The target is a bacterial polyketide cyclase, or possibly one domain of it: MWTTAETATTPLPRDRVWEAVRDLHTGALTYSGADGFELHGPFAVGTELTVTPEGQESIRSTIAVLEPGRTYADVTEFGDVRLTFRYDLEDGPGDDTAGEPAGTVVRYSLTIDGPGADAVGPELGPQISADFPESLAALLAESERRAGRSRLDA

The starting binder is a 70-residue minibinder: MNFFSPKKNEAIALLIVLQDFDDLSAEEFLELAKKFLPKHHHHHHHHDTKTLVKEFKEFVEEKLEEKKKK

Backbone model:
């Protein structure tokens, strides 16, 4: 097994970040630099989805973990290796004295497992996850833009 | 330069090819990928990976056929 993760924070409430994670993986949200997602059924564990990176071949994945407001993971099988992409959302440290909301800590991780993982993980895992800081930052920036638009439209 | 987001896409493209070959172990796949990828970068400067998938698949097919012929 090979794994890596990136962590980032946002002042947004956890549920707002969750909405962006959900809407990305259901295909309701698109933005510059995001993969395309097409969900083939309900947003639930076991549902297949098609992932299309810009200008690239499509990949078939399956939702493996779904804990609303907290965790999303999908899994893709490539021969004898399995790739799991996972989001974990937690409330950040608040400042009750200053009345500041907790915000959200977001962890984005890749796990490579299966019979071939020891060979493939160390060699390709770093390459696959190299853009995680930028991808996570883009998701959070888009989440914050959506929150600003929602307030103005209300 | 070619070790950023496009390098992620190359790694995924190589793995897509692994799905298509039942008789290709992860170790064999990685060995072939390491031989193939420098040649591909030398002759191509593309931002998408469709050419990489096609060419690597052909390379793998050629190497597997050489094994069967012997």
């Amino acid at each position: 097994m090979w794994t890596t993760a990136e962590t980032a924070t946002t002042p947004l409430p956890r549920d707002r970040v969750w909405e962006a994670v959900r809407d990305l993986h259901t295909g309701a949200l698109t933005y510059s630099g995001a993969d395309g997602f097409e969900l083939h059924g309900p947003f639930a564990v076991g549902t297949e989805l098609t992932v299309t990176p810009e200008g690239q071949e499509s990949i078939r994945s399956t939702i493996a973990v779904l804990e609303p407001g907290r965790t999303y993971a999908d899994v893709t099988e490539f021969g004898d290796v399995r790739l799991t992409f996972r989001y974990d959302l937690e409330d950040g440290p608040g400042d009750d004295t200053a009345g500041e909301p907790a915000g959200t800590v977001v962890r984005y991780s890749l796990t490579i497992d299966g019979p071939g993982a020891d060979a493939v993980g160390p060699e390709l895992g770093p390459q696959i996850s190299a853009d995680f800081p930028e991808s996570l930052a883009a998701l959070l920036a888009e989440s914050e833009r959506r929150a600003g638009r929602s307030r103005l439209d209300a | 330069m070619n070790f950023f987001s496009p390098k992620k896409n190359e790694a995924i493209a190589l793995l897509i090819v692994l799905q298509d070959f039942d008789d290709l172990s992860a170790e064999e796949f990685l060995e072939l990928a390491k031989k193939f990828l420098p040649k591909h970068h030398h002759h191509h400067h593309h931002h998408d990976t469709k050419t990489l998938v096609k060419e690597f698949k052909e390379f793998v097919e050629e190497k597997l056929e050489e094994k069967k012929k012997k």

The site spans target strands carrying I59, F78 and L83 and a helical stretch carrying V120, L124 and I128. Alongside these hydrophobic residues, the target presents polar Q56 and acidic E57, D80, E123 and D131. Binder helix 1 lies across both the strands and the helical stretch, helix 2 meets the target between G116 and L124, and helix 3 sits by target Q56 and E57.

All structures and outcomes here are computed predictions, with no experiment behind them. Each variant is compared with the parent sequence, meaning the best design up to that point.

## Positions 29 and 34

If F29->R and K34->T are made together, is the predicted binding stronger or weaker? Far weaker. In the parent's helix 2, F29 rests against target L124 and K34 forms a salt bridge with target E123. The variant cannot be placed reliably on the target, so its contacts are unknown. Putting a charge at a hydrophobic contact and removing a salt bridge could each contribute.

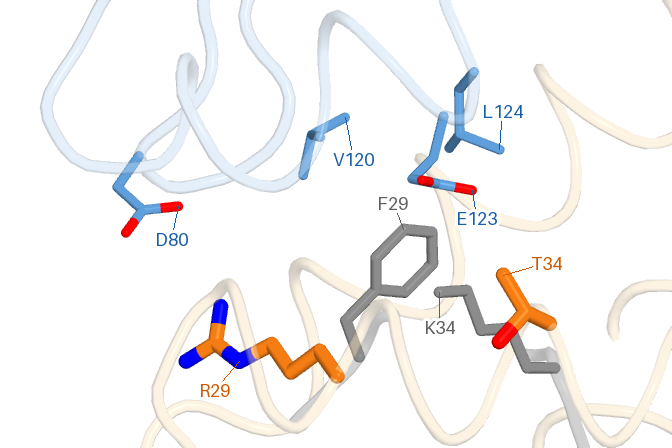
F29->R and K34->T near target V120, E123 and L124, with old side chains in gray, new ones in orange and target residues in blue. Each close-up shows one of several predicted models, with close polar atoms joined by dashes; the text follows the consensus of the predictions, so the two can differ.

## Positions 11 and 30

Should the variant with A11->Q and L30->I bind worse than the parent sequence? Yes, it is predicted to bind worse. On helix 1, Q11 reaches target Q127, which alanine only grazes. On helix 2, I30 keeps the contact with target E123 and adds V120 and L124. The binder's N9 gains a backbone hydrogen bond to target Q56, while its T49 loses a hydrogen bond there. These contacts do not readily explain the decline.

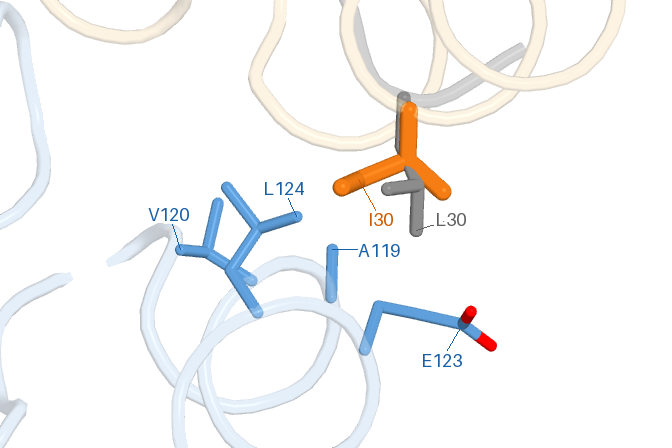
L30->I beside target A119, V120, E123 and L124.

## Position 15

Would you expect L15->W to stabilize or destabilize the complex? It is predicted to destabilize it greatly. L15, on helix 1, lies against target F78 and L124. Tryptophan leaves L124 and spreads over target I59, T76, F78, L83, F85 and I128. Despite new hydrogen bonds elsewhere, binder I12, A26 and F29 lose target I128, G116 and L124, respectively. The large ring may pry the binder away from the target's helical stretch.

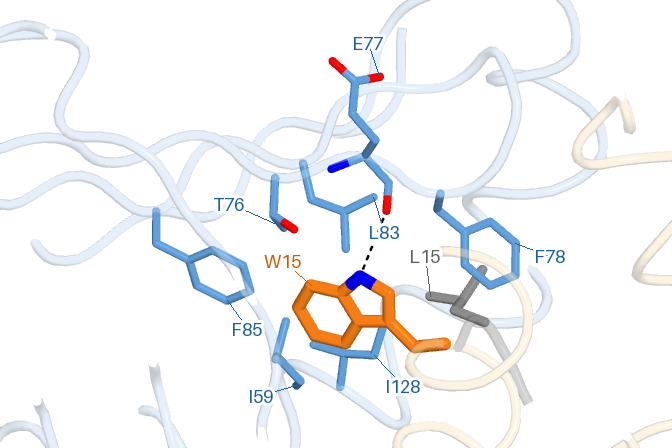
L15->W among target I59, F78, L83, F85 and I128.

## Position 16

What happens to binding with I16->S? It is predicted to stay roughly unchanged, so the parent is kept. Isoleucine on helix 1 touches target E57 and I59, whereas serine touches target F78. Since a small polar residue can stand in, hydrophobic bulk here probably contributes little.

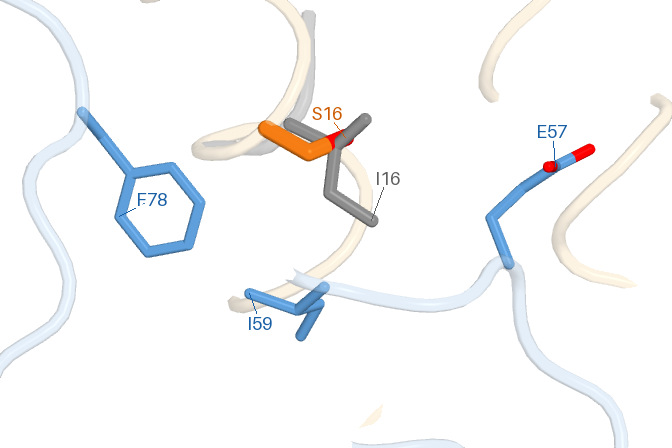
I16->S with target E57, I59 and F78.

## Position 12

Would the I12->L variant be a stronger or a weaker candidate? Neither, as the prediction makes it equivalent, and it is not carried forward. Both side chains reach from helix 1 to target I59 and I128. They share a size and a hydrophobic character, and the difference in branching seems unimportant here.

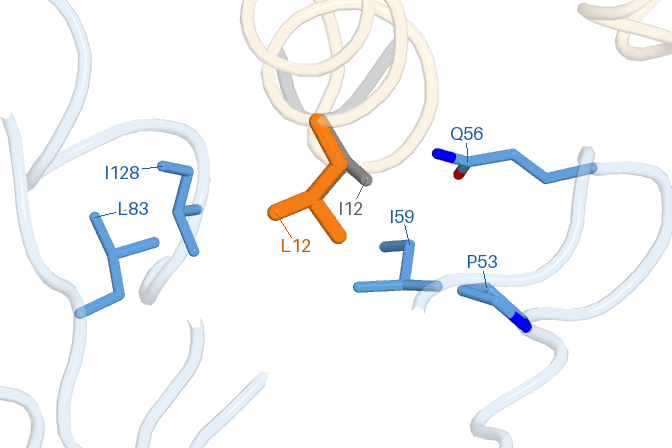
I12->L near target I59, L83 and I128.

## Position 53

How does V53->F change affinity for the target? It leaves the predicted affinity about the same, and the parent stays. On helix 3, phenylalanine leans on target E57 just as valine does. The larger side chain finds no new partner, which may be why it brings no benefit.

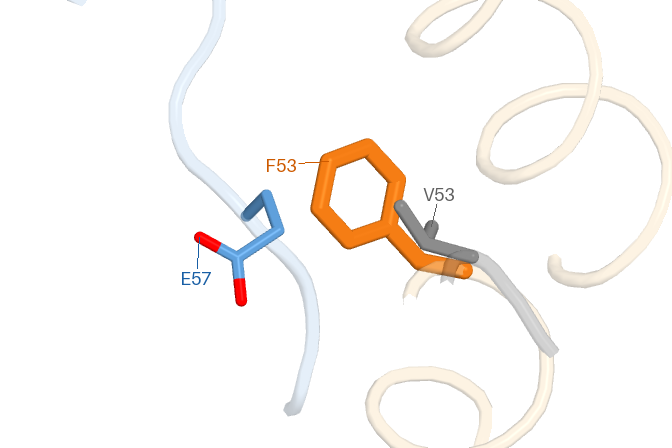
V53->F next to target E57.

## Positions 12 and 18

With I12->M and L18->V, would you call the result a stronger or weaker binder? Weaker, by prediction. On helix 1, V18 retains the contact with target F78, but M12 loses target I128 and only brushes I59. New hydrogen bonds from binder Q19 and A26 apparently do not compensate. Looser packing by the flexible methionine is a plausible cause, though the two substitutions are not tested separately.

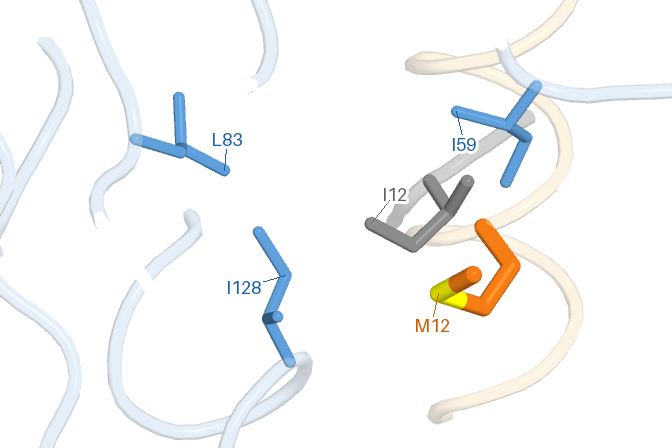
I12->M with target I59, L83 and I128.

## Positions 8 and 9

Should the variant carrying K8->I and N9->D bind worse than the parent sequence? Yes, it is expected to bind far worse. On helix 1, K8 touches target I128 and forms a salt bridge with target D131. Isoleucine sits against target A130 and D131 but has no charge to pair with the acid. D9 gains a backbone hydrogen bond to target Q56, while binder I12 and F29 lose target I128 and L124. The missing salt bridge and the added negative charge near an acidic site may both matter.

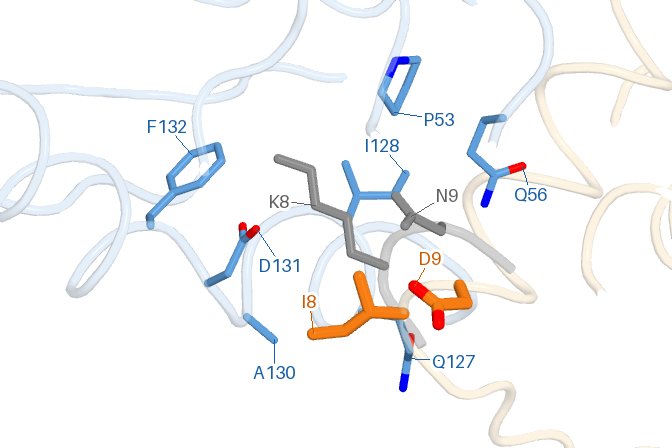
K8->I and N9->D near target Q56, I128, A130 and D131.

## Positions 11 and 49

Would you expect A11->I with T49->V to make the complex more or less stable? Much less stable, according to the prediction. On helix 3, V49 touches target Q56 and E57 but lacks threonine's hydrogen bonds to Q56. On helix 1, I11 presses against target Q127 and I128, while binder I12 and L15 lose target I128 and L124. Crowding by the branched isoleucine, loss of the threonine hydroxyl, or both could be responsible.

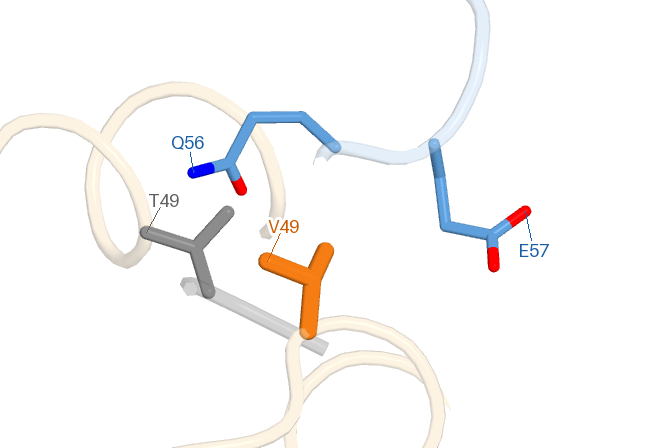
T49->V beside target Q56 and E57.

## Positions 11 and 50

What happens to binding with A11->M and K50->N? Little changes in the predicted strength, and neither substitution is kept. M11 settles against target L124, while N50 on helix 3, like lysine, only skims target G55, Q56 and E57. The binder shifts, so that its L15 and F29 leave target L124 and its A26 gains a backbone hydrogen bond to target D80. The gains and losses appear to cancel.

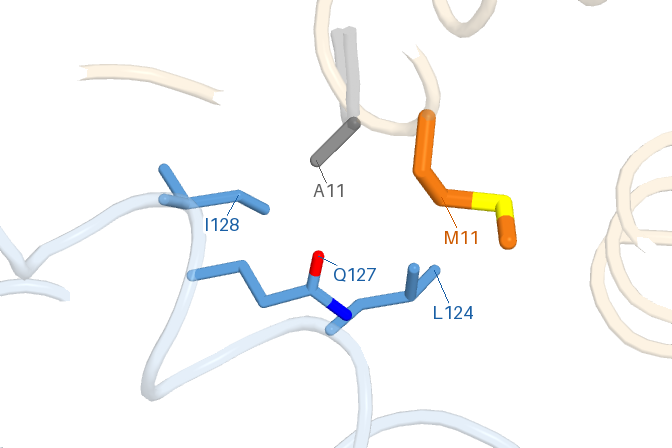
A11->M with target L124, Q127 and I128.

## Positions 9 and 50

Would the variant with N9->S and K50->F be a stronger or a weaker candidate? Stronger, the prediction suggests, and it becomes the parent sequence. Both old side chains make only glancing contact. Now S9 on helix 1 fits against target Q56, and F50 on helix 3 lies along target G55, Q56 and E57, although binder T49 loses packing and a hydrogen bond with Q56. A flat ring may cover this glycine-containing loop better than a flexible lysine, but the credit belongs to the pair.

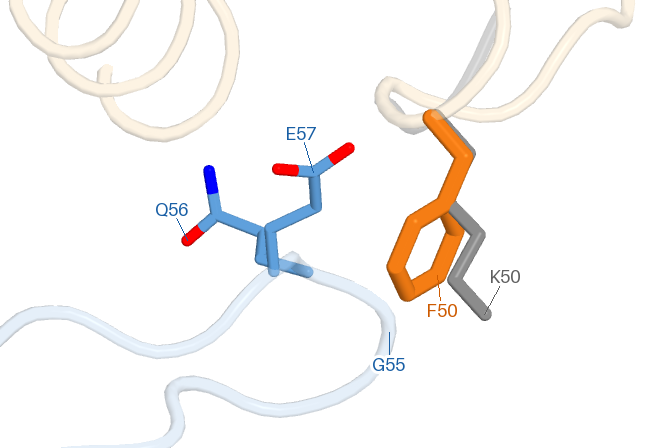
K50->F alongside target G55, Q56 and E57.

## Position 18

How does L18->Y change affinity for the target? It raises the predicted affinity, so Y18 joins S9 and F50 in the parent sequence. Tyrosine preserves this helix 1 position's contact with target F78 and adds a hydrogen bond to target D80. It seems well suited to a spot where an aromatic residue adjoins an acid, offering a ring to one and a hydroxyl to the other. Binder T49 also regains its hold on target Q56, while binder Q19 loses its hydrogen bond to the backbone of target E77.

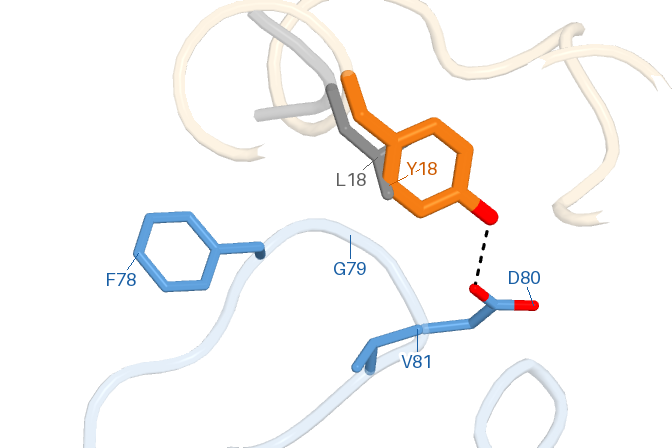
L18->Y with target F78, G79, D80 and V81.

## Positions 30 and 40

If L30->I and H40->A are made, is the result a stronger or weaker binder? Neither, since predicted binding is comparable, and the parent stays. On helix 2, position 30 trades target A119 for L124 while keeping V120 and E123. Position 40 has no lasting contact either way. This hints that A11->Q was the costly partner of L30->I earlier, although the parent has since changed.

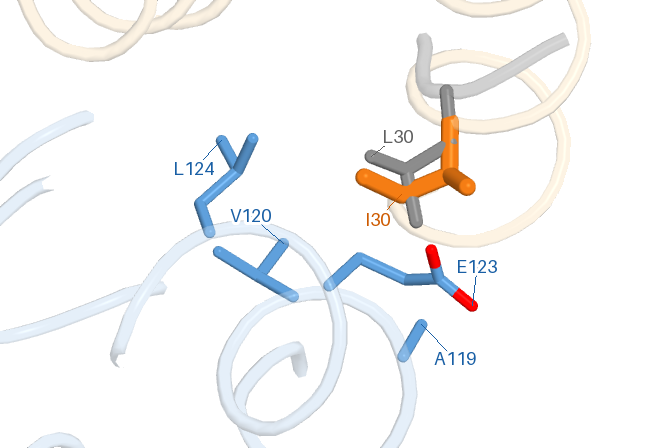
L30->I among target A119, V120, E123 and L124.

## Position 12 revisited

Should I12->L bind worse than the parent sequence now that S9, Y18 and F50 are present? No, it is expected to bind about as well, and I12 is retained. In this parent, isoleucine touches target I128, and leucine reaches target I59 as well. The two side chains look interchangeable in both backgrounds.

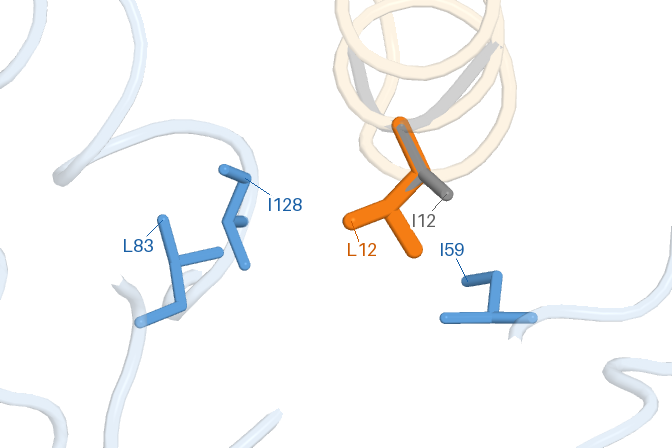
I12->L beside target I59, L83 and I128.

## Position 33

Would you expect A33->L to stabilize or destabilize the complex? The modeled complex is greatly destabilized. A33, on helix 2, makes no persistent contact with the target, and leucine scarcely reaches target L124. Elsewhere, binder L30 loses target V120 and binder T49 loses its backbone hydrogen bond to target Q56. Direct contacts explain little, so the extra bulk may act by disturbing how the binder's own helices fit together.

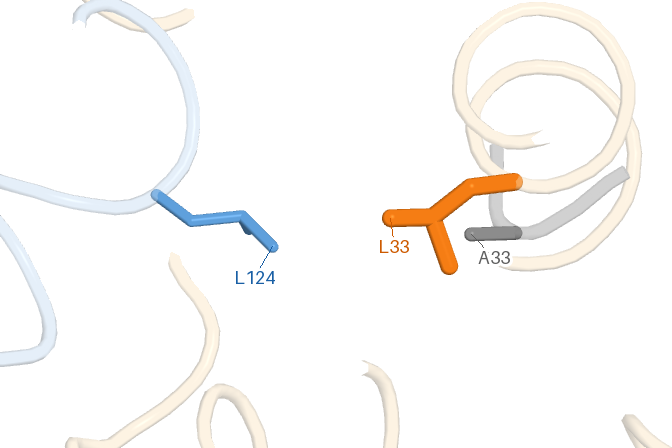
A33->L near target L124.

## Positions 13 and 16

What happens to binding with A13->G and I16->L? The prediction is roughly unchanged, so neither is adopted. On helix 1, position 13 has no regular target partner before or after, and position 16 switches from target I59 to F78. Binder T49 loses its hydrogen bonds to target Q56 at no evident net cost, suggesting that they are not essential.

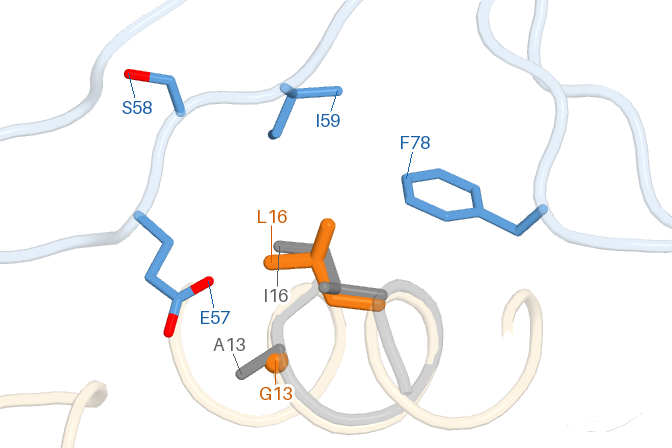
I16->L and A13->G with target E57, S58, I59 and F78.

## Positions 8 and 15

Would K8->R with L15->F make a stronger or a weaker candidate? Weaker, going by the prediction. On helix 1, R8 keeps the salt bridge to target D131 and adds a hydrogen bond to the backbone of target I128. F15 retains target F78 and L124 and adds L83, V120 and I128. However, binder F29 loses target V120, and binder T49 loses its backbone hydrogen bond to target Q56. Together with L15->W, this suggests that a ring is too bulky at position 15, though arginine may share the blame.

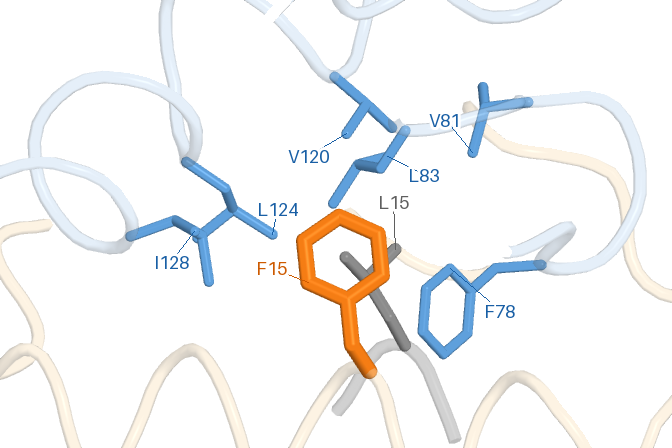
L15->F among target F78, L83, V120, L124 and I128.

## Positions 30 and 50

How do L30->F and F50->I change affinity for the target? They lower the predicted affinity sharply. F30 exchanges target A119 for L124, and its helix 2 neighbors A26, E27 and F29 lose target G116, A119 and V120, respectively. On helix 3, I50 keeps target Q56 and E57 but no longer covers G55. The new ring may displace helix 2, and the lost ring may loosen the fit at the loop, but their effects cannot be separated.

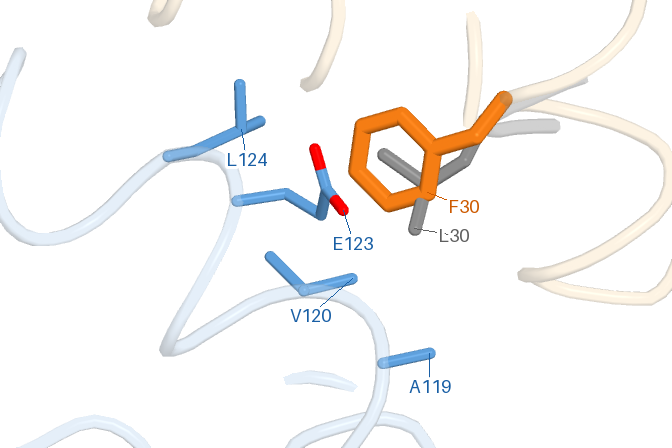
L30->F with target A119, V120, E123 and L124.

## Position 6

If P6->L is made, would you call the result a stronger or weaker binder? Neither, as computed binding is comparable, and proline stays. In the loop before helix 1, P6 rests on target Q127, whereas leucine only grazes target L124 and Q127. Binder L30 gains target L124 and binder A11 loses target I128, so the small rearrangements seem to balance.

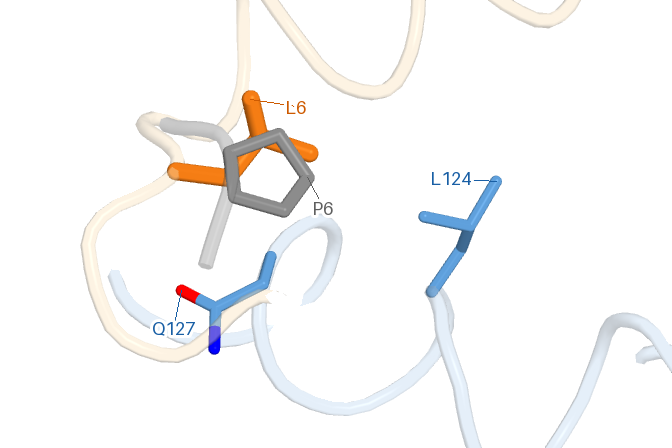
P6->L near target L124 and Q127.

## What the target wants from a binder

The best design carries N9->S, L18->Y and K50->F: MNFFSPKKSEAIALLIVYQDFDDLSAEEFLELAKKFLPKHHHHHHHHDTFTLVKEFKEFVEEKLEEKKKK

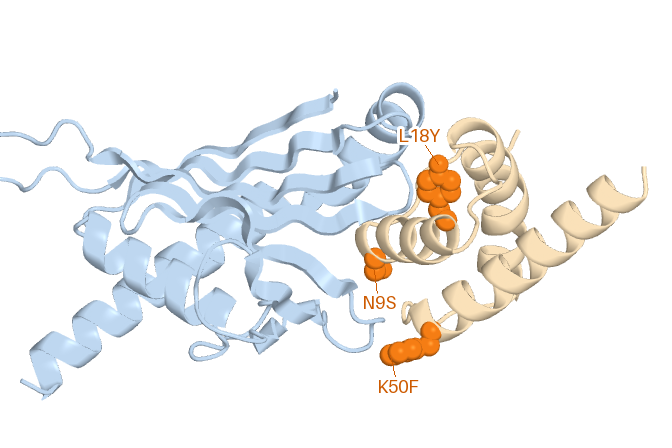
The whole final complex, with the target in pale blue, the binder in pale orange and the side chains that differ from the start as orange spheres.

This design is predicted to bind far better than the starting one, and its interface is modeled with confidence.

At the center, the predictions favor medium-sized aliphatic side chains on binder helix 1, with isoleucine or leucine at 12 against target I128 and leucine at 15 against target F78 and L124. On helix 2, they favor keeping F29, with leucine or isoleucine at 30, over the target surface around V120 and L124.

At the edges, they favor tyrosine at binder position 18, which meets both target F78 and D80 and is the only improvement traced to a single substitution. Serine at 9 and phenylalanine at 50 are favored as a pair around target Q56. The best design also keeps positive charges at 8 and 34, facing target D131 and E123. Variants lacking either fare far worse, though each carries a second substitution. Binder positions 6, 13, 16, 40 and 53 tolerate the replacements tried without benefiting.

The predictions argue against tryptophan at 15 and leucine at 33. Less certainly, because the evidence comes from paired substitutions, they disfavor phenylalanine at 15 or 30, arginine at 29, methionine at 12, aspartate at 9, and glutamine or isoleucine at 11. Overall, they favor adding well-matched contacts at the edges while leaving the central packing undisturbed, since a larger side chain can touch more of the target and still cost its neighbors their fit.